# Reading an antibody interface with a YlmC/YmxH sporulation protein

The starting design is an antibody Fv whose heavy and light chains both sit against the target, a YlmC/YmxH family sporulation protein from Clostridia.

Target sequence: MRLMELKGKEIINIYDGSRLGTLGEGDLIINVETGEIEALVLPGSRGLLSIWGRRQELVIPWEAVHKVGSEVITIDLGPP

Starting design: VH: QVQLQQPGAELVMPGASVKLSCKASGYTSPVHYYHWVKQRPGEGLEWIGEITAAIGITNDNQKFKGKATLTVDKSSSTAYMQLSSLTSEDSAVYYCARADFVPSGFTVRWYWGQGTSVTVSS VL: DIQMTQSPSSLSASLGGKVTITCKASQDIDGYLAWYQHKPGKGPRLLIHYTDELEPGIPSRFSGSGSGRDYSFSISNLEPVDIATYYCLQYYDTWTFGAGTKLELK

Co-folded model of the target and the binder:
């Protein structure tokens, strides 16, 4: 899978169906020694930034990723 | 609800180091952040820094560079702050705070500890 | 560095009255300002984020306003439980607290 294909996918919390946006305007954190993905980094939404601050990012650990599908990345963040 | 437990007091010698703990109990969000705040006697609140729990990356106040080191132990749900080369200027109450991402409302919940009183004795 | 100038440093007011506290930032912080209540022996309590958005469970007698560099916080219908020190916090870039305002009831 190419990075551009991954960045285009919608990120959805499987627990409640919440839409968190796409990775396309975000980033990945990669362990340079192993090559493994450690986290997804999403830019904050307008509402989220109002609580966290304008530079705050949503850092989702890779172990929370349930599935990388063709159109979506499903994550499990558990109960609210 | 998340509750943050901090030791009430620490008595330490000048020149030593101390490692302060902030243990989270209750519901655990995979996406959360810890902050540390200092308050000297009779003074206001001062931000020390932030750590992203998922990956251990920090955003520190430059004033505390070399003084405070932030870490997280994910297996025990405990954040730590180590203060090094202690002086009387480090005698203060230290608070931890935790911000949890809440997907259902696309919002954040804040939790604060009761603080640890650090006294650097002569 | 964003500096926060909070005034006054202390207030004395009557039960049932109203007080207003101000904070001025050294630069435009685009509404990224919060208000905290702090009582001795307890952790700080977030009252208001993003200028005027009350946290869940905070009574409507607490309010905030402002824009740019200039922000205000008010408590109406003062109650004995409101005795505390109040801090503004800018979170536009890193965190900076104001110096605090100690509120006492007459």

All structures and binding effects here are computed predictions, presumably reasonable but not measured. Residues are numbered sequentially along each chain, not by an antibody scheme, and binder residues are marked heavy or light.

In CDR-H3, heavy F101 and F106 rest on a hydrophobic patch around target L20 and L48. CDR-H1 and CDR-H2 line the target strand from L58 to P61, while the light chain covers target L49 to R54. Each trial makes substitutions in the parent sequence, meaning the best design so far.

## Heavy T52H

Does heavy T52H raise predicted binding? It doesn't; it lowers it.

Heavy T52 in CDR-H2 lies against target V59. Histidine keeps that contact and adds a hydrogen bond to the V59 backbone, but heavy Y33 loses its own bond there and heavy I55 leaves target I29. The larger ring may gain its bond at its neighbours' expense.

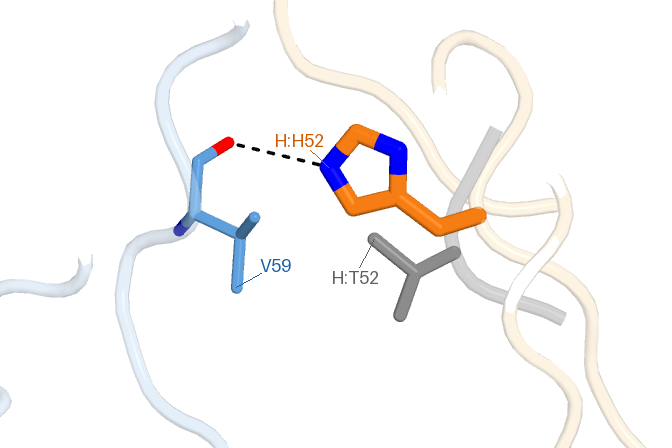
Heavy T52H beside target V59, with the old side chain gray, the new one orange and the target blue. Here and below, any dashes link polar atoms that lie close in one sampled model; some don't hold up in repeat predictions, and the text doesn't count them.

## Heavy A54I/T107S

Is heavy A54I/T107S enhancing, neutral or detrimental to modelled affinity? Detrimental.

Isoleucine at heavy 54 meets target P61, as alanine does. Heavy T107 grazes target L48 and I51, and serine grazes only I51. Elsewhere, heavy F106 loses target L48, and heavy P103 its backbone hydrogen bond to target S18. CDR-H3 may be less well seated, but neither substitution can be singled out.

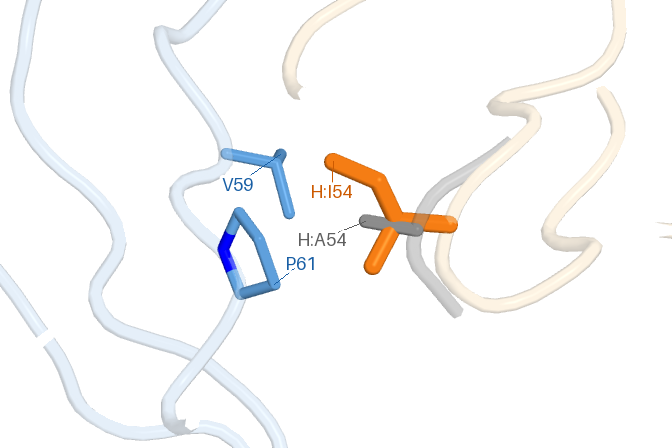
Heavy A54I with target V59 and P61.

## Heavy F106Y

With heavy F106Y, is binding tightened or loosened? Tightened, by the look of the prediction, and the substitution joins the parent sequence.

The ring still lies against target L20, S45 and L48, and the residue now also hydrogen-bonds to the S45 backbone. Tyrosine seems to suit the rim of this hydrophobic patch, where a hydroxyl can find a polar partner while the ring keeps its packing.

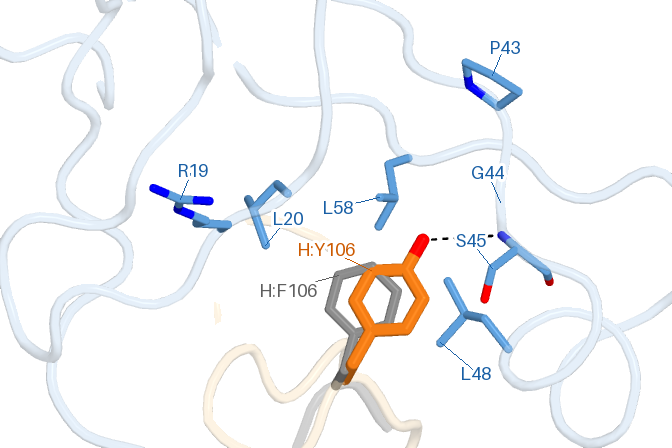
Heavy F106Y among target residues including L20, S45 and L48.

## Heavy Y33F/F101L

Is it true that heavy Y33F/F101L binds more poorly than the parent sequence? Yes, it is predicted to bind far more poorly.

Heavy Y33 contacts target W52 and hydrogen-bonds to Q56 and the E57 backbone, whereas phenylalanine only brushes I51. Heavy F101 reaches target L48, W52, L58 and L77, and leucine keeps only L58. The binder also shifts on the target. Polar and hydrophobic contacts disappear together, so this trial alone cannot divide the blame.

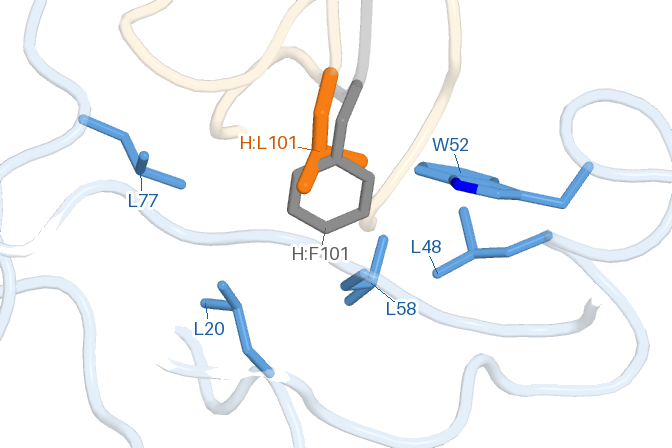
Heavy F101L with target L20, L48, W52, L58 and L77.

## Heavy Y106G/V108T

Is there any binding benefit from heavy Y106G/V108T? None. The pair is a large predicted liability.

Glycine gives up the tyrosine's packing and its bond to target S45. Heavy V108 sits against target L48, I51 and W52, but the more polar threonine only skims L48. Together, the substitutions probably strip too much hydrophobic contact from CDR-H3.

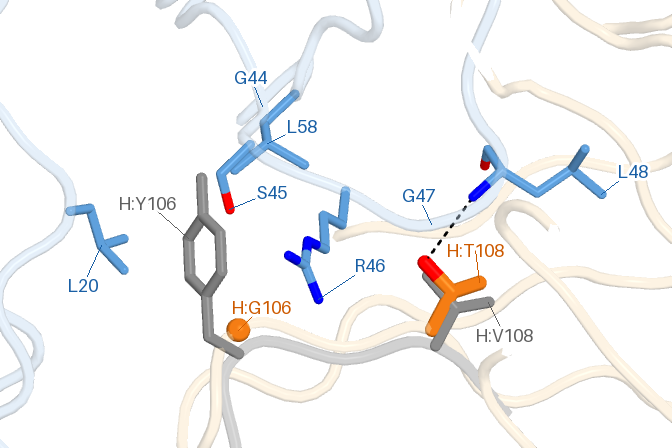
Heavy Y106G/V108T near target L20, G44 to L48, and L58.

## Heavy A54S

Does heavy A54S improve or worsen predicted binding? It improves it, and is carried forward.

Serine lies against target P61 just as alanine does, with no hydrogen bond of its own to the target. Heavy Y33 regains its bond to the target V59 backbone, and heavy P103 its contacts with target N13 and S18, although heavy V31 loses some packing. The local contact does not explain the gain, which may come from a subtle reseating of the loops.

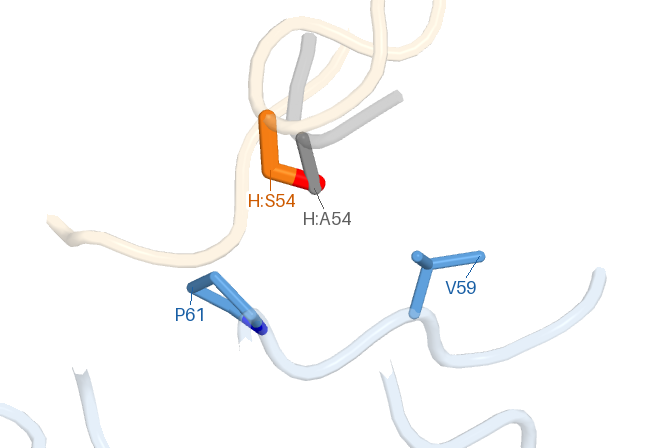
Heavy A54S with target V59 and P61.

## Heavy Y33F

Does heavy Y33F alone raise predicted binding? It doesn't; it lowers it sharply.

Phenylalanine stays against target W52 and also meets Q56, but the hydrogen bonds to the backbone of target E57 and V59 vanish. Only a hydroxyl has been removed, which suggests that ring packing cannot replace polar anchoring at this CDR-H1 position.

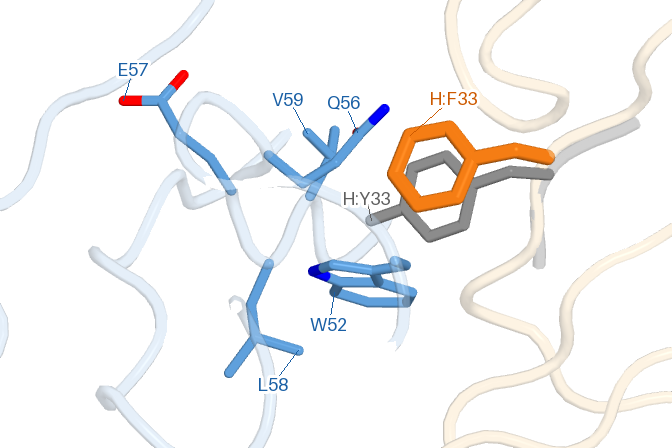
Heavy Y33F with target W52 and Q56 to V59.

## Heavy F101L

Is heavy F101L alone enhancing, neutral or detrimental to computed affinity? Strongly detrimental.

In this parent sequence, phenylalanine contacts target L20, L48, L58 and L77. Leucine keeps L48 and L77 and picks up W52, but loses L20 and L58. The backbone bonds from heavy P103 and S104 to target S18 and D16 also go. The broad ring probably both fills the leucine-rich patch and positions the loop.

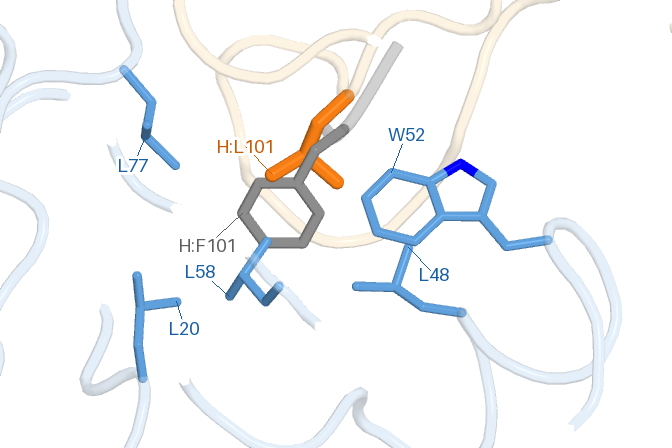
Heavy F101L among target L20, L48, W52, L58 and L77.

## Heavy V31L / light Y91R

With heavy V31L / light Y91R, is binding tightened or loosened? Tightened, as modelled, and both substitutions enter the parent sequence.

Leucine at heavy 31 keeps valine's contacts with target I60 and L77. In CDR-L3, arginine gives up the tyrosine's packing against target S50, W52 and G53, and bonds to the backbone of I51 instead of S50. Heavy I55 gains target A39 and light Y32 gains target S50, while some other contacts are lost. This mixed exchange gives no clear explanation, and neither substitution can take the credit alone.

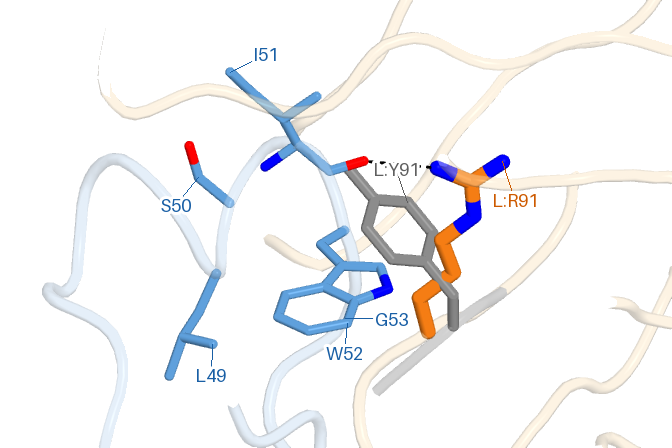
Light Y91R beside target L49 to G53.

## Heavy Y27V

A colleague wonders whether heavy Y27V binds more poorly than the parent sequence. Does it? No, predicted binding is comparable, and the tyrosine stays.

By now heavy Y27 only grazes target P79, and valine makes no lasting contact. There seems to be little to lose at this edge of the interface.

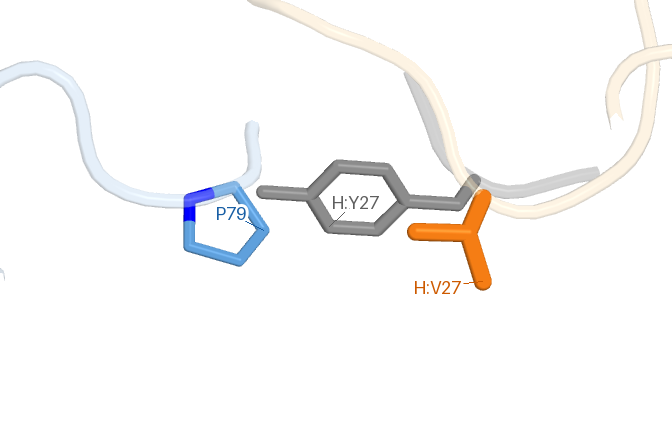
Heavy Y27V near target P79.

## Light R91S

Is there any binding benefit from light R91S? No benefit and no harm are predicted, so the parent sequence keeps arginine.

Serine loses the bond to the target I51 backbone but retains the backbone-to-backbone bond with target R54. Tyrosine, arginine and serine all allow that bond, which may matter more than the side chain.

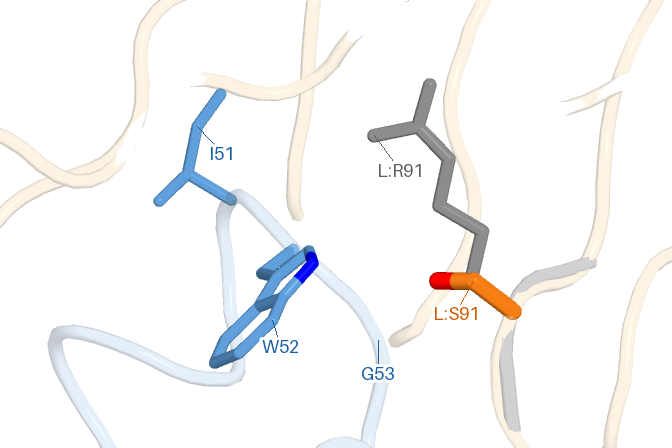
Light R91S with target I51, W52 and G53.

## Heavy I57F

Does heavy I57F improve or worsen binding? Neither; it looks neutral in the prediction and is not kept.

Phenylalanine turns a glancing contact with target I29 into real packing, but heavy I55 loses target A39. The two changes within CDR-H2 may cancel.

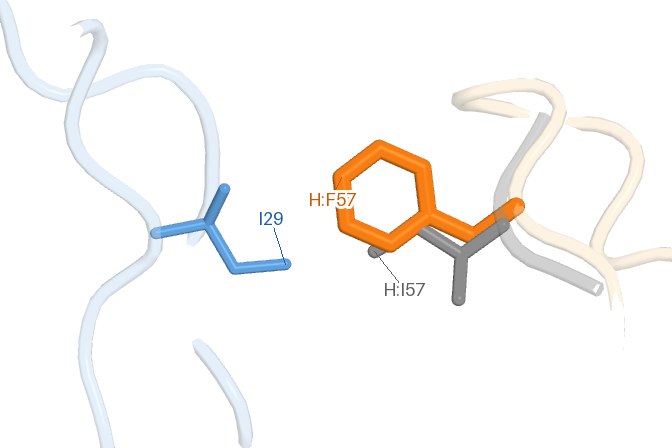
Heavy I57F beside target I29.

## Heavy E50F / light R91S

Does heavy E50F / light R91S raise predicted binding? It doesn't; it lowers it greatly.

Heavy E50 hydrogen-bonds to target Q56, which phenylalanine can only lean against. Light S91 now just brushes target G53, and both it and light Y92 lose their backbone bonds to target R54. Since light R91S alone is neutral, heavy E50F is the likely cause, at least in this pairing. A bulky nonpolar ring appears to be a poor partner for the glutamine amide.

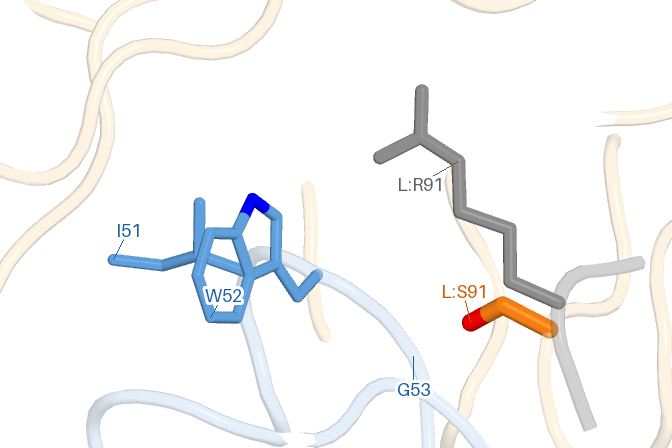
Light R91S near target I51, W52 and G53.

## Heavy I55T / light Y32F

Is heavy I55T / light Y32F enhancing, neutral or detrimental to modelled affinity? Detrimental, by a wide margin.

Threonine at heavy 55 touches target I29 in place of A39 and V59. Phenylalanine at light 32 preserves the packing with target L49, S50, G53 and R54, but nearby light D30 loses its salt bridge to target R46. Either the lost hydrophobic contact or the lost charge pair could be responsible.

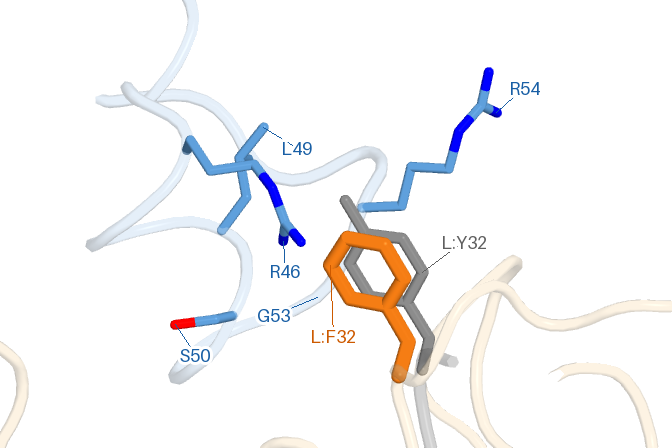
Light Y32F with target R46, L49, S50, G53 and R54.

## Heavy F101Y / light Y32I

With heavy F101Y / light Y32I, is binding tightened or loosened? Greatly loosened, according to the prediction.

The binder cannot be placed reliably on the target, so there are no new contacts to interpret. A hydroxyl may be unwelcome among target L20, L48 and L58, or isoleucine may fail to cover the surface under light Y32. Both ideas are conjecture.

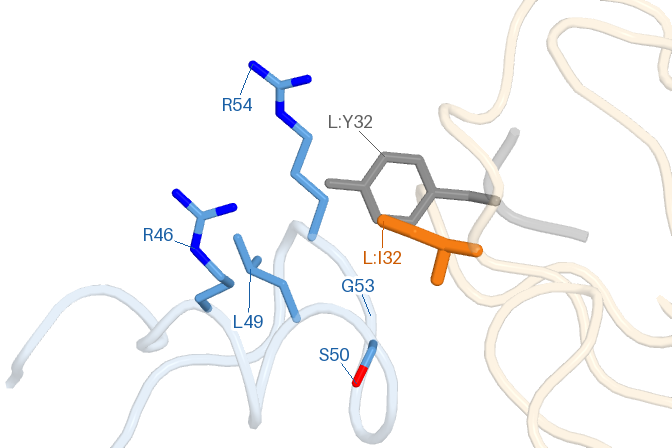
Light Y32I with target R46, L49, S50, G53 and R54.

## Heavy H35L / light Y92D

Is it true that heavy H35L / light Y92D binds more poorly than the parent sequence? Yes, its computed binding is far weaker.

Heavy H35 has only a faint contact with target Q56, and leucine has no steady one. Light Y92 lies along target R54 and bonds to it through the backbone; aspartate replaces both interactions with a salt bridge. That charge pair may be a poor trade, though heavy H35L could also disturb the binder's own packing.

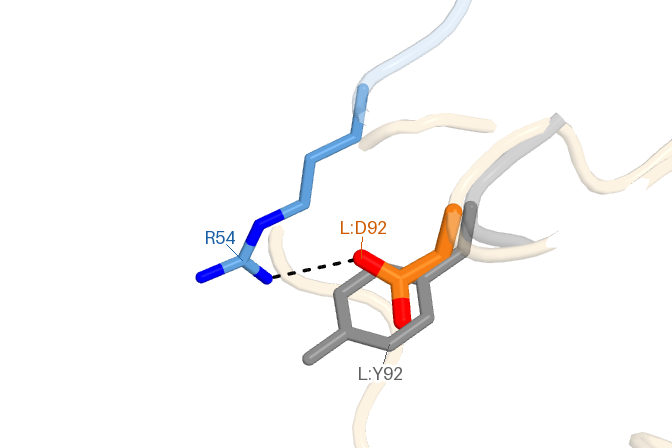
Light Y92D beside target R54.

## Heavy T52D

Is there any binding benefit from heavy T52D? None. It is a predicted liability.

Aspartate still meets target V59, and heavy V108 gains some packing, but heavy Y33 loses its bond to the V59 backbone and light D30 its salt bridge to target R46. Histidine costs heavy Y33 the same bond, so the small, uncharged threonine may be what best accommodates it.

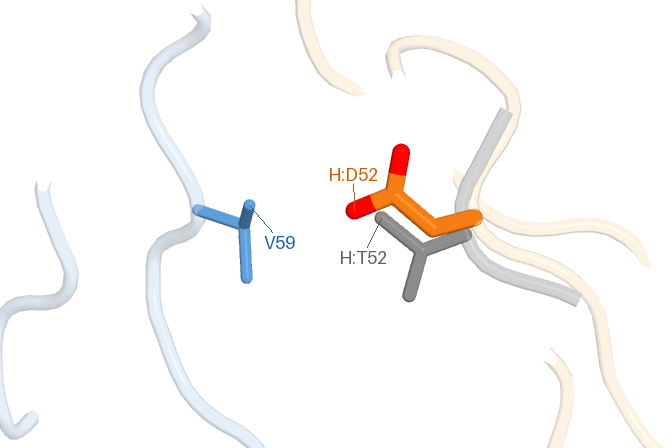
Heavy T52D beside target V59.

## Heavy Y33N

Does heavy Y33N improve or worsen predicted binding? Neither; it looks neutral, and the parent sequence is unchanged.

Asparagine gives up the bonds to the target E57 and V59 backbone, but stays against W52 and hydrogen-bonds to W52 and Q56. Heavy S54 takes over a bond to the V59 backbone. Set beside heavy Y33F, this suggests that hydrogen bonding matters more here than an aromatic ring.

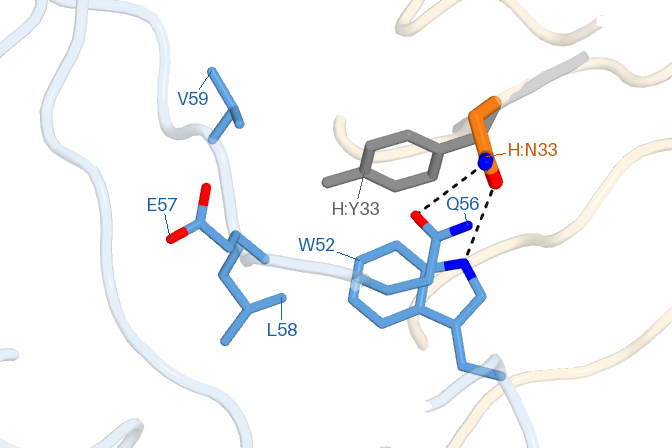
Heavy Y33N with target W52 and Q56 to V59.

## The resulting design

The best design carries heavy V31L/A54S/F106Y and light Y91R. It is predicted to bind far better than the starting design, with a confidently modelled interface.

Final design: VH: QVQLQQPGAELVMPGASVKLSCKASGYTSPLHYYHWVKQRPGEGLEWIGEITASIGITNDNQKFKGKATLTVDKSSSTAYMQLSSLTSEDSAVYYCARADFVPSGYTVRWYWGQGTSVTVSS VL: DIQMTQSPSSLSASLGGKVTITCKASQDIDGYLAWYQHKPGKGPRLLIHYTDELEPGIPSRFSGSGSGRDYSFSISNLEPVDIATYYCLQRYDTWTFGAGTKLELK

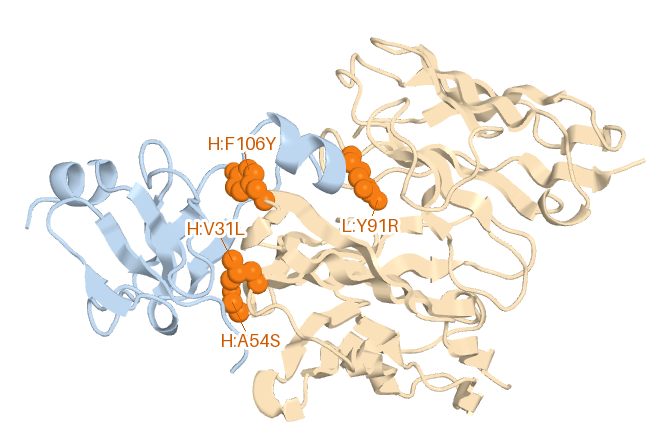
The whole final complex, with the target pale blue, the binder pale orange and the changed side chains as orange spheres.

## What this target wants

The predictions favor aromatic CDR-H3 residues on the patch around target L20, L48 and L58: phenylalanine at heavy 101, and tyrosine at heavy 106, where it also bonds to the target S45 backbone. Around target W52 and Q56 to V59, they favor hydrogen-bonding side chains, with tyrosine or asparagine at heavy 33 and glutamate at heavy 50. Beside target V59 and P61, small uncharged polar residues do best: threonine at heavy 52 and serine at heavy 54.

Paired substitutions give less certain support for hydrophobic residues at heavy 31, 55 and 108 and tyrosines at light 32 and 92. Heavy 27, heavy 57 and light 91 appear more tolerant.

The predictions argue against shrinking the CDR-H3 rings, replacing hydrogen-bonding side chains with phenylalanine, and putting bulk or charge at heavy 52. A new hydrogen bond or salt bridge should always be weighed against the contacts it displaces.